User: How does an antibody grip a site where acidic side chains and exposed backbone surround a small hydrophobic patch? The target is the multifunctional methyltransferase subunit Trm112 from Neurospora crassa.

Target sequence: MKVMTLNFLTCAVKNCKSSNDSFPLHPKEAELAKDDIEINPQLLINVLPRIDWAALRTTSTELGFPTLPEQPPSPEDLQSDEALLKELHELLMETQMMEGKLVCGHCGHEYAVKNGVANFLLPSHLV

Starting antibody Fv: VH: EVQLVQSGAEVKKPGSSVKVSCKASGYKKFVLLLHWVRQAPGQGLEWIGEINILSGDTKYNQKFKDRATLTVDKSTSTAYMELSSLRSEDTAVYYCARPRFAGYPSALGVWGQGTLVTVSS VL: DIQMTQSPSSVSASVGDRVTITCKASQSISDYLAWYQQKPGKSPKLLIYKASNLPSGVPSRFSDSGSGTDFTLTISSLQPEDFATYFCQQYYSAPPTFGGGTKVEIK

In silico complex, binder last:
């Protein structure tokens, strides 16, 4: 599962739908892998406005990455700063969570990640 | 599977310095934080410091702060540990190691093969 | 720095024996303790982390107990491949520190 995917996942427990703390899910006991992917600057420029930057800062810091700036970079920043572009490409596109768990900040429910696949199956009483 | 590959054994004179390298290899390799630990012959393990491979940010054991330098070559993702003003008590196997889990706190799950540094006159 | 005191320094044992090794921290480390196994000429191998968690592939005969300051590693039935040196390590606060080691030898 790509680190970027964490930015689009929320707790599936029905009582969490109204809580701000149901997103983002928090990675715990994560084992990471890196895929070598050809950099595509236009893809990052197109994706970046759809990223919840505050959530990305939270989850990337929890995974041990250097803390991201408070403000997201502009498309111009990505075009002019090759080091920044490479860093975001490595974080968003090349970094995968292979093992561990995703924990809801509201209810504490744990979603297992095994072989890069998150398991969102719930017991029927929680749906 | 990630492996940490270190440079070969070294023999040094007192007062000189040594630089040991460490690089990740293997399928889908990932190293974000890298620790350096040494082991004198017949002795326990001693933490030297850690470095973030992306930022170059370092933390040192106070014991080594004035003699140890951790660096990274970002173009090759190769980490280096340099120890200066060598003495006979610096004779040890030097290991690089990666945390088992990303983020804090974590035990050391992957270790390099070790580099023997011998300091003798 | 948190000091880790490990005992005994060596144990002579036979295959099938129960072996216990203790580790004491100079202050509470909660459950942030790891155990490592090291065979001669080899690098350390993580055996147990966060006191009681075994990585995949570690035999169930290895266990630990304790929290706070006092921890015990137990090998329930010693096997030939278990003759090695064992180290504890706290990773509660920097600098991480290690016990002095326990050599488990064949009797």

Expert: It has to match charges, hydrogen bonds and shape at once. All structures and binding changes here are computed from modelled interfaces, not measured. Numbering is sequential along each chain.

At the start, heavy K28 and R100 form salt bridges with target D35 and E31, while heavy F30 lies against target L32, A33 and F65. The backbones of heavy A102 and G103 hydrogen-bond to those of target A30 and L63. Each variant is built on the best design so far, called the template.

User: What is the expected outcome of heavy R98L with A102W?

Expert: Probably much weaker binding. In CDR-H3, heavy R98 has no stable target contact, but A102 nestles against target L32 and L63. The variant cannot be placed reliably. Tryptophan may be too large there, though losing the arginine could also disturb the loop.

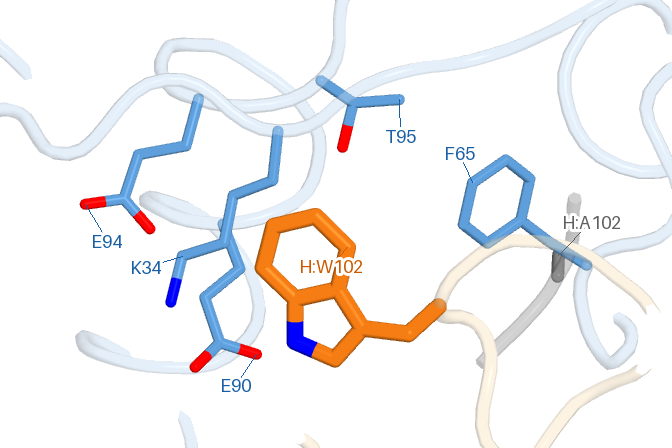
Heavy A102W near target K34, F65 and E90, with the old binder overlaid on the new pose, the old side chain gray, the new one orange and target residues blue. The close-ups each come from a single predicted structure, whose polar contacts are dashed; only those that persist from model to model count as bonds in the text.

User: How does heavy K28R fare against the template?

Expert: It fares better in the prediction and becomes the template. In CDR-H1, arginine keeps lysine's contact with target A33 and salt bridge to D35, adding contact with M98 and a backbone hydrogen bond with K34. Its longer, flat-ended side chain plausibly covers more of the strand while holding the charge pair.

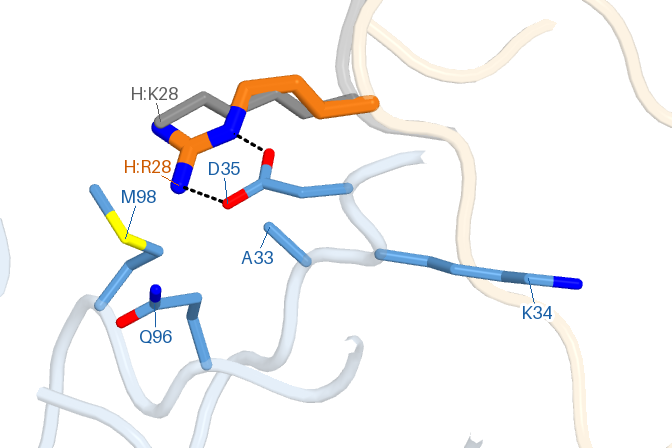
Heavy K28R beside target A33, K34, D35 and M98.

User: Would dropping heavy R100Y, F101H and G103Y mean missing a better binder?

Expert: No, predicted binding falls sharply. In the template, these residues supply the salt bridge to target E31, packing against E29 and E31, and a backbone bond to L63. No trustworthy pose emerges, so lost charge and crowding at the glycine are only possible causes.

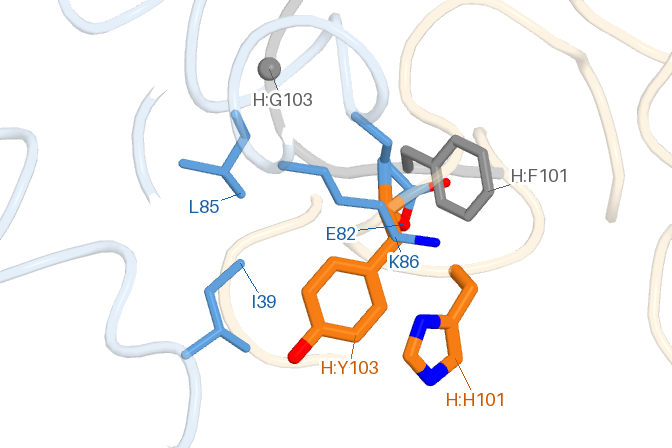
Heavy G103Y and F101H near target I39, E82, L85 and K86, with the old binder overlaid on the new pose.

User: True or false: heavy S55Y would boost affinity.

Expert: False; predicted affinity drops steeply. This CDR-H2 serine rests on target P66, and tyrosine reaches F65 and E87 as well. But CDR-H1 rearranges: despite some new contacts, heavy R28 loses target A33 and M98, and heavy F30 loses target F65. The ring may push the binder out of a better fit.

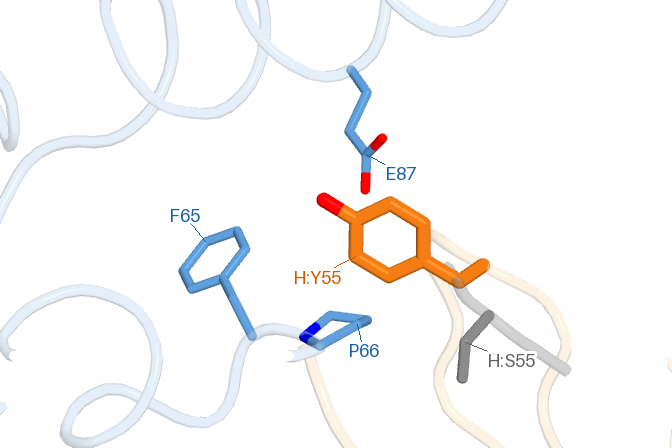
Heavy S55Y beside target F65, P66 and E87.

User: Does the variant with heavy F30I, N52H and L54F improve on the template?

Expert: No, predicted binding is on a par, so the template stays. Heavy I30 trades target F65 for K34. Heavy H52 keeps asparagine's hydrogen bond to the target G64 backbone and its contact with P66. Heavy F54 adds target E90 to F65 and P66, and heavy Y104 picks up target K28. The mutations could be neutral or could offset one another.

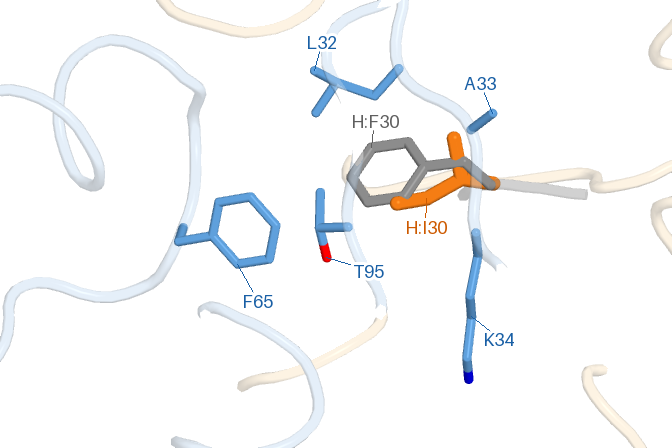
Heavy F30I among target L32, A33, K34 and F65.

User: What should I expect from heavy L54V with G103H?

Expert: Probably greatly diminished binding. Heavy L54 covers target F65 and P66, and heavy G103 bonds to the target L63 backbone. The variant's placement is uncertain, but valine may fall short, and histidine may obstruct the close approach that glycine allows.

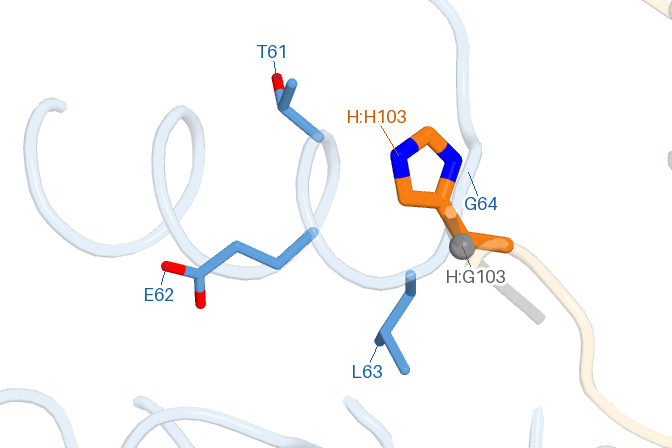
Heavy G103H beside target T61, E62, L63 and G64.

User: How does heavy R100N compare with the template?

Expert: It is predicted to fare worse. Arginine's salt bridge to target E31 gives way to a glancing contact, and heavy R28 loses its backbone bond with target K34 and its contact with M98. Light K50 gains a salt bridge to target E29, apparently too little compensation. This suggests that E31 favors a long, positive partner.

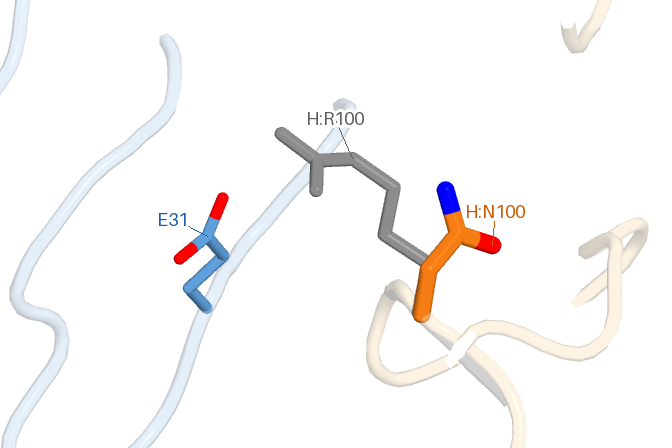
Heavy R100N beside target E31.

User: If I skip heavy K29Q with N52W, do I miss a better binder?

Expert: No, modelled binding declines. Heavy position 29 only grazes target K34 with either residue. Heavy W52 still touches target G64 but loses the hydrogen bond, and both it and heavy S55 lose target P66. Those losses seem to outweigh new packing by heavy F30.

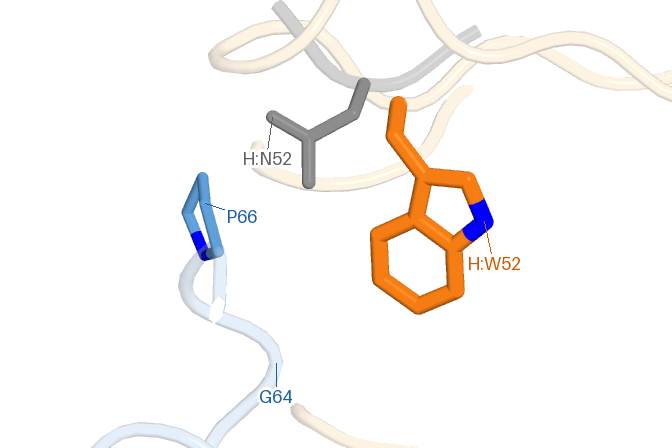
Heavy N52W beside target G64 and P66.

User: True or false: heavy N52W and Y104V with light Y49K would raise affinity.

Expert: False; computed affinity goes down. Heavy Y104V removes a faint contact with target E62, and light framework position 49 makes no lasting contact either way. Heavy W52 again gives up target P66 and the bond to G64. That casts suspicion on tryptophan, although neither variant isolates it.

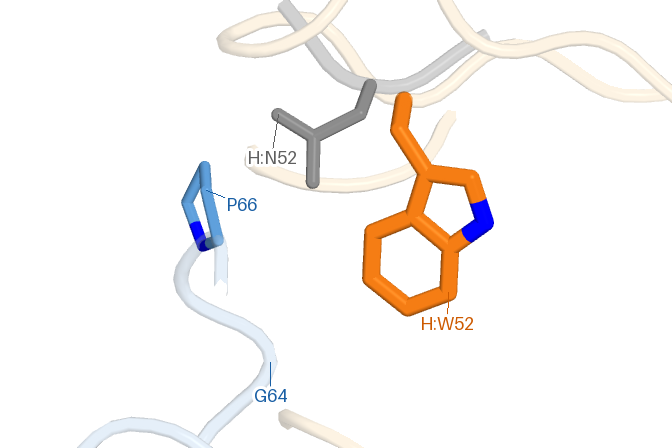
Heavy N52W near target G64 and P66.

User: Is binding improved with heavy R28V, K29Q and S55V?

Expert: No, it is predicted to be far weaker, with no dependable pose. Valine cannot replace the salt bridge from heavy R28 to target D35, a plausible cause. The changes at heavy K29, near target K34, and heavy S55, on target P66, may contribute.

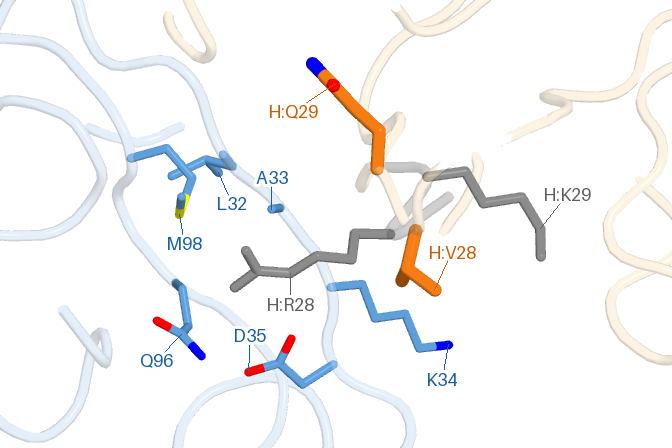
Heavy R28V and K29Q near target A33, K34, D35 and M98.

User: What is the likely outcome of heavy F30Y, N52Y and F101W?

Expert: Probably a large loss of binding. All three enlarge residues already in contact: heavy F30 at the hydrophobic patch, N52 at target G64 and P66, and heavy F101 at target E29 and E31. Crowding is a reasonable guess, but the modelled complex is too uncertain to show it.

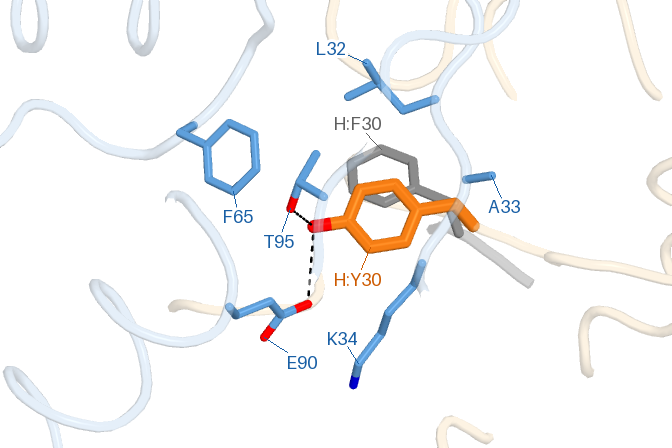
Heavy F30Y among target L32, A33, K34 and F65.

User: How does heavy F30I with R100K fare?

Expert: Better, by prediction, and both mutations join the template. Heavy I30 keeps target L32 and A33 while exchanging F65 for K34. Heavy K100 preserves the salt bridge to target E31 and also packs against it. Both may fit the strand more closely, but neither can be credited alone.

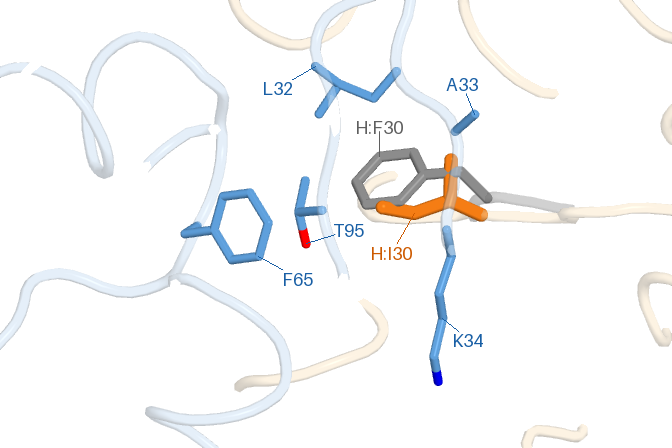
Heavy F30I beside target L32, A33, K34 and F65.

User: Would leaving out heavy K29L, N52H and L54K mean missing a better binder?

Expert: Yes, predicted binding is slightly better, making this the template. Heavy K54 lies along target F65 and P66 as leucine does, and its charged tip adds a salt bridge to E90. Heavy H52 keeps the bond to target G64 and adds P66, which asparagine lacks in the preceding template. Heavy L29 loses a faint touch on target K34. Heavy S55 also loses target P66, and heavy G103 its backbone bond, perhaps limiting the gain.

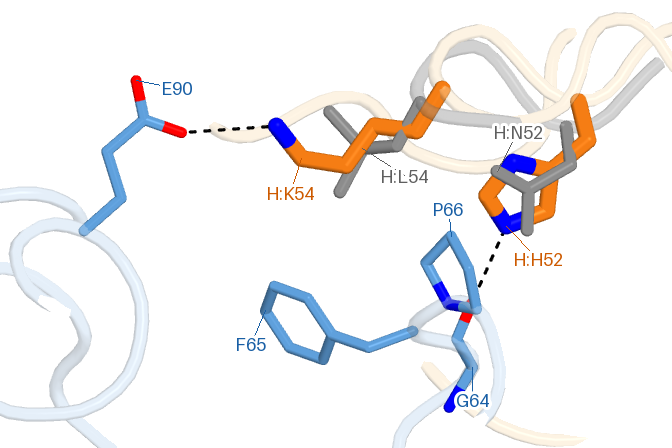
Heavy L54K and N52H beside target G64, F65, P66 and E90.

User: True or false: heavy H52N, F101Y and A107F would strengthen binding.

Expert: False; expected affinity falls a long way. Heavy N52 only brushes target G64 and P66, heavy Y101 keeps target E29 and E31, and heavy position 107 stays out of steady contact. Light K50 loses the template's salt bridge to target E29, and heavy K54 and K100 lose some packing. Asparagine serves in earlier templates, so an indirect shift of CDR-H3 is possible, but the contacts leave the cause open.

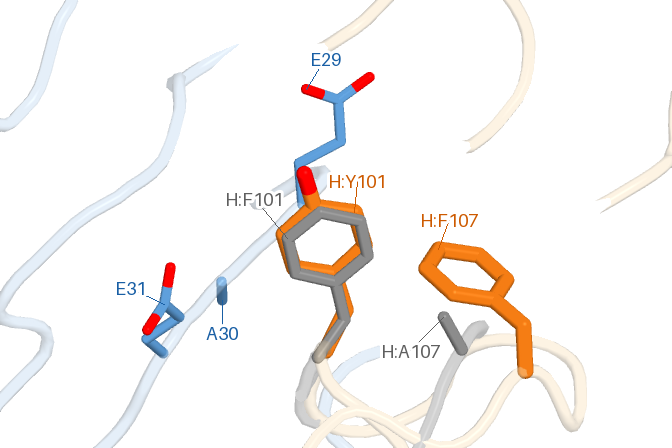
Heavy F101Y and A107F with target E29, A30 and E31.

User: Does heavy L32S improve binding over the template?

Expert: No, predicted binding declines. Leucine covers target G64 and F65, whereas serine reaches only G64. Neighboring heavy L29 and I30 gain contacts, but heavy R28 and K100 lose packing and light K50 loses its salt bridge. A small polar group probably covers the target's phenylalanine poorly.

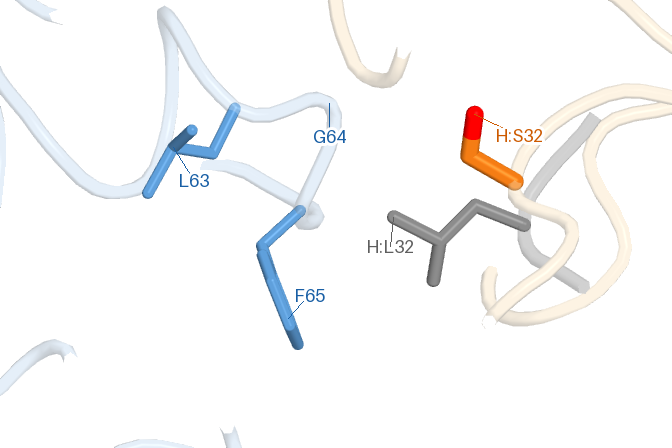
Heavy L32S beside target L63, G64 and F65.

User: What outcome is expected for heavy R28W with A102K?

Expert: Probably far weaker binding. Tryptophan removes the charge that pairs with target D35, while lysine puts a long, charged chain where alanine meets target L32. Either could be responsible, and there is no reliable pose to distinguish them.

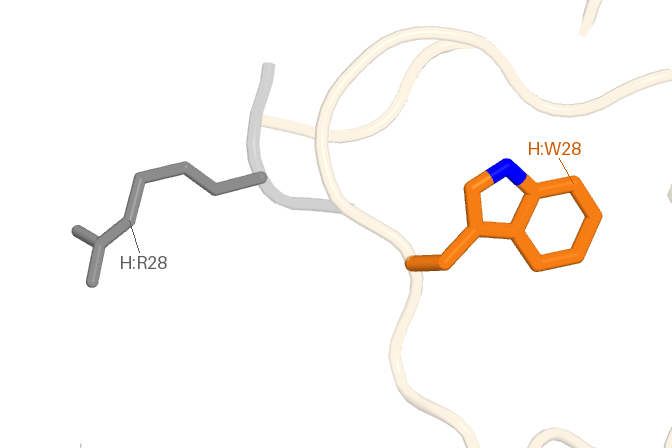
Heavy R28W with the old binder overlaid on the new pose and no target residue close enough to draw.

User: Which design comes out best, and what does this target want?

Expert: The best carries heavy K28R, K29L, F30I, N52H, L54K and R100K. It is predicted to bind far better than the start, with a confidently modelled interface.

Final sequence: VH: EVQLVQSGAEVKKPGSSVKVSCKASGYRLIVLLLHWVRQAPGQGLEWIGEIHIKSGDTKYNQKFKDRATLTVDKSTSTAYMELSSLRSEDTAVYYCARPKFAGYPSALGVWGQGTLVTVSS VL: DIQMTQSPSSVSASVGDRVTITCKASQSISDYLAWYQQKPGKSPKLLIYKASNLPSGVPSRFSDSGSGTDFTLTISSLQPEDFATYFCQQYYSAPPTFGGGTKVEIK

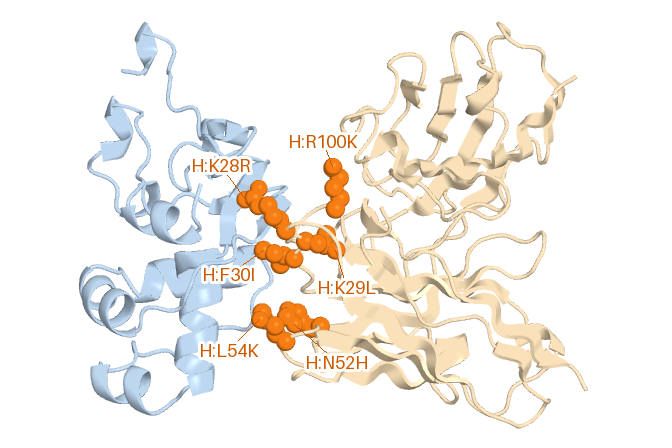
The whole final complex, with the target pale blue, the binder pale orange and side chains that differ from the start as orange spheres.

The predictions favor long, positive side chains facing the acidic residues: heavy R28 at target D35, heavy K100 at target E31 and, more tentatively, heavy K54 at target E90 and light K50 at target E29. Between them, they favor hydrophobic packing from heavy I30, L32 and F101, and a modestly sized hydrogen-bond donor at heavy 52 for the target G64 backbone.

They argue against removing the charge at heavy 100, a small polar residue at heavy 32 and a large ring at heavy 55. On evidence from combined mutations only, they also favor keeping heavy 28 positive, avoiding tryptophan or tyrosine at heavy 52, and leaving heavy A102 and G103 small where the two backbones approach.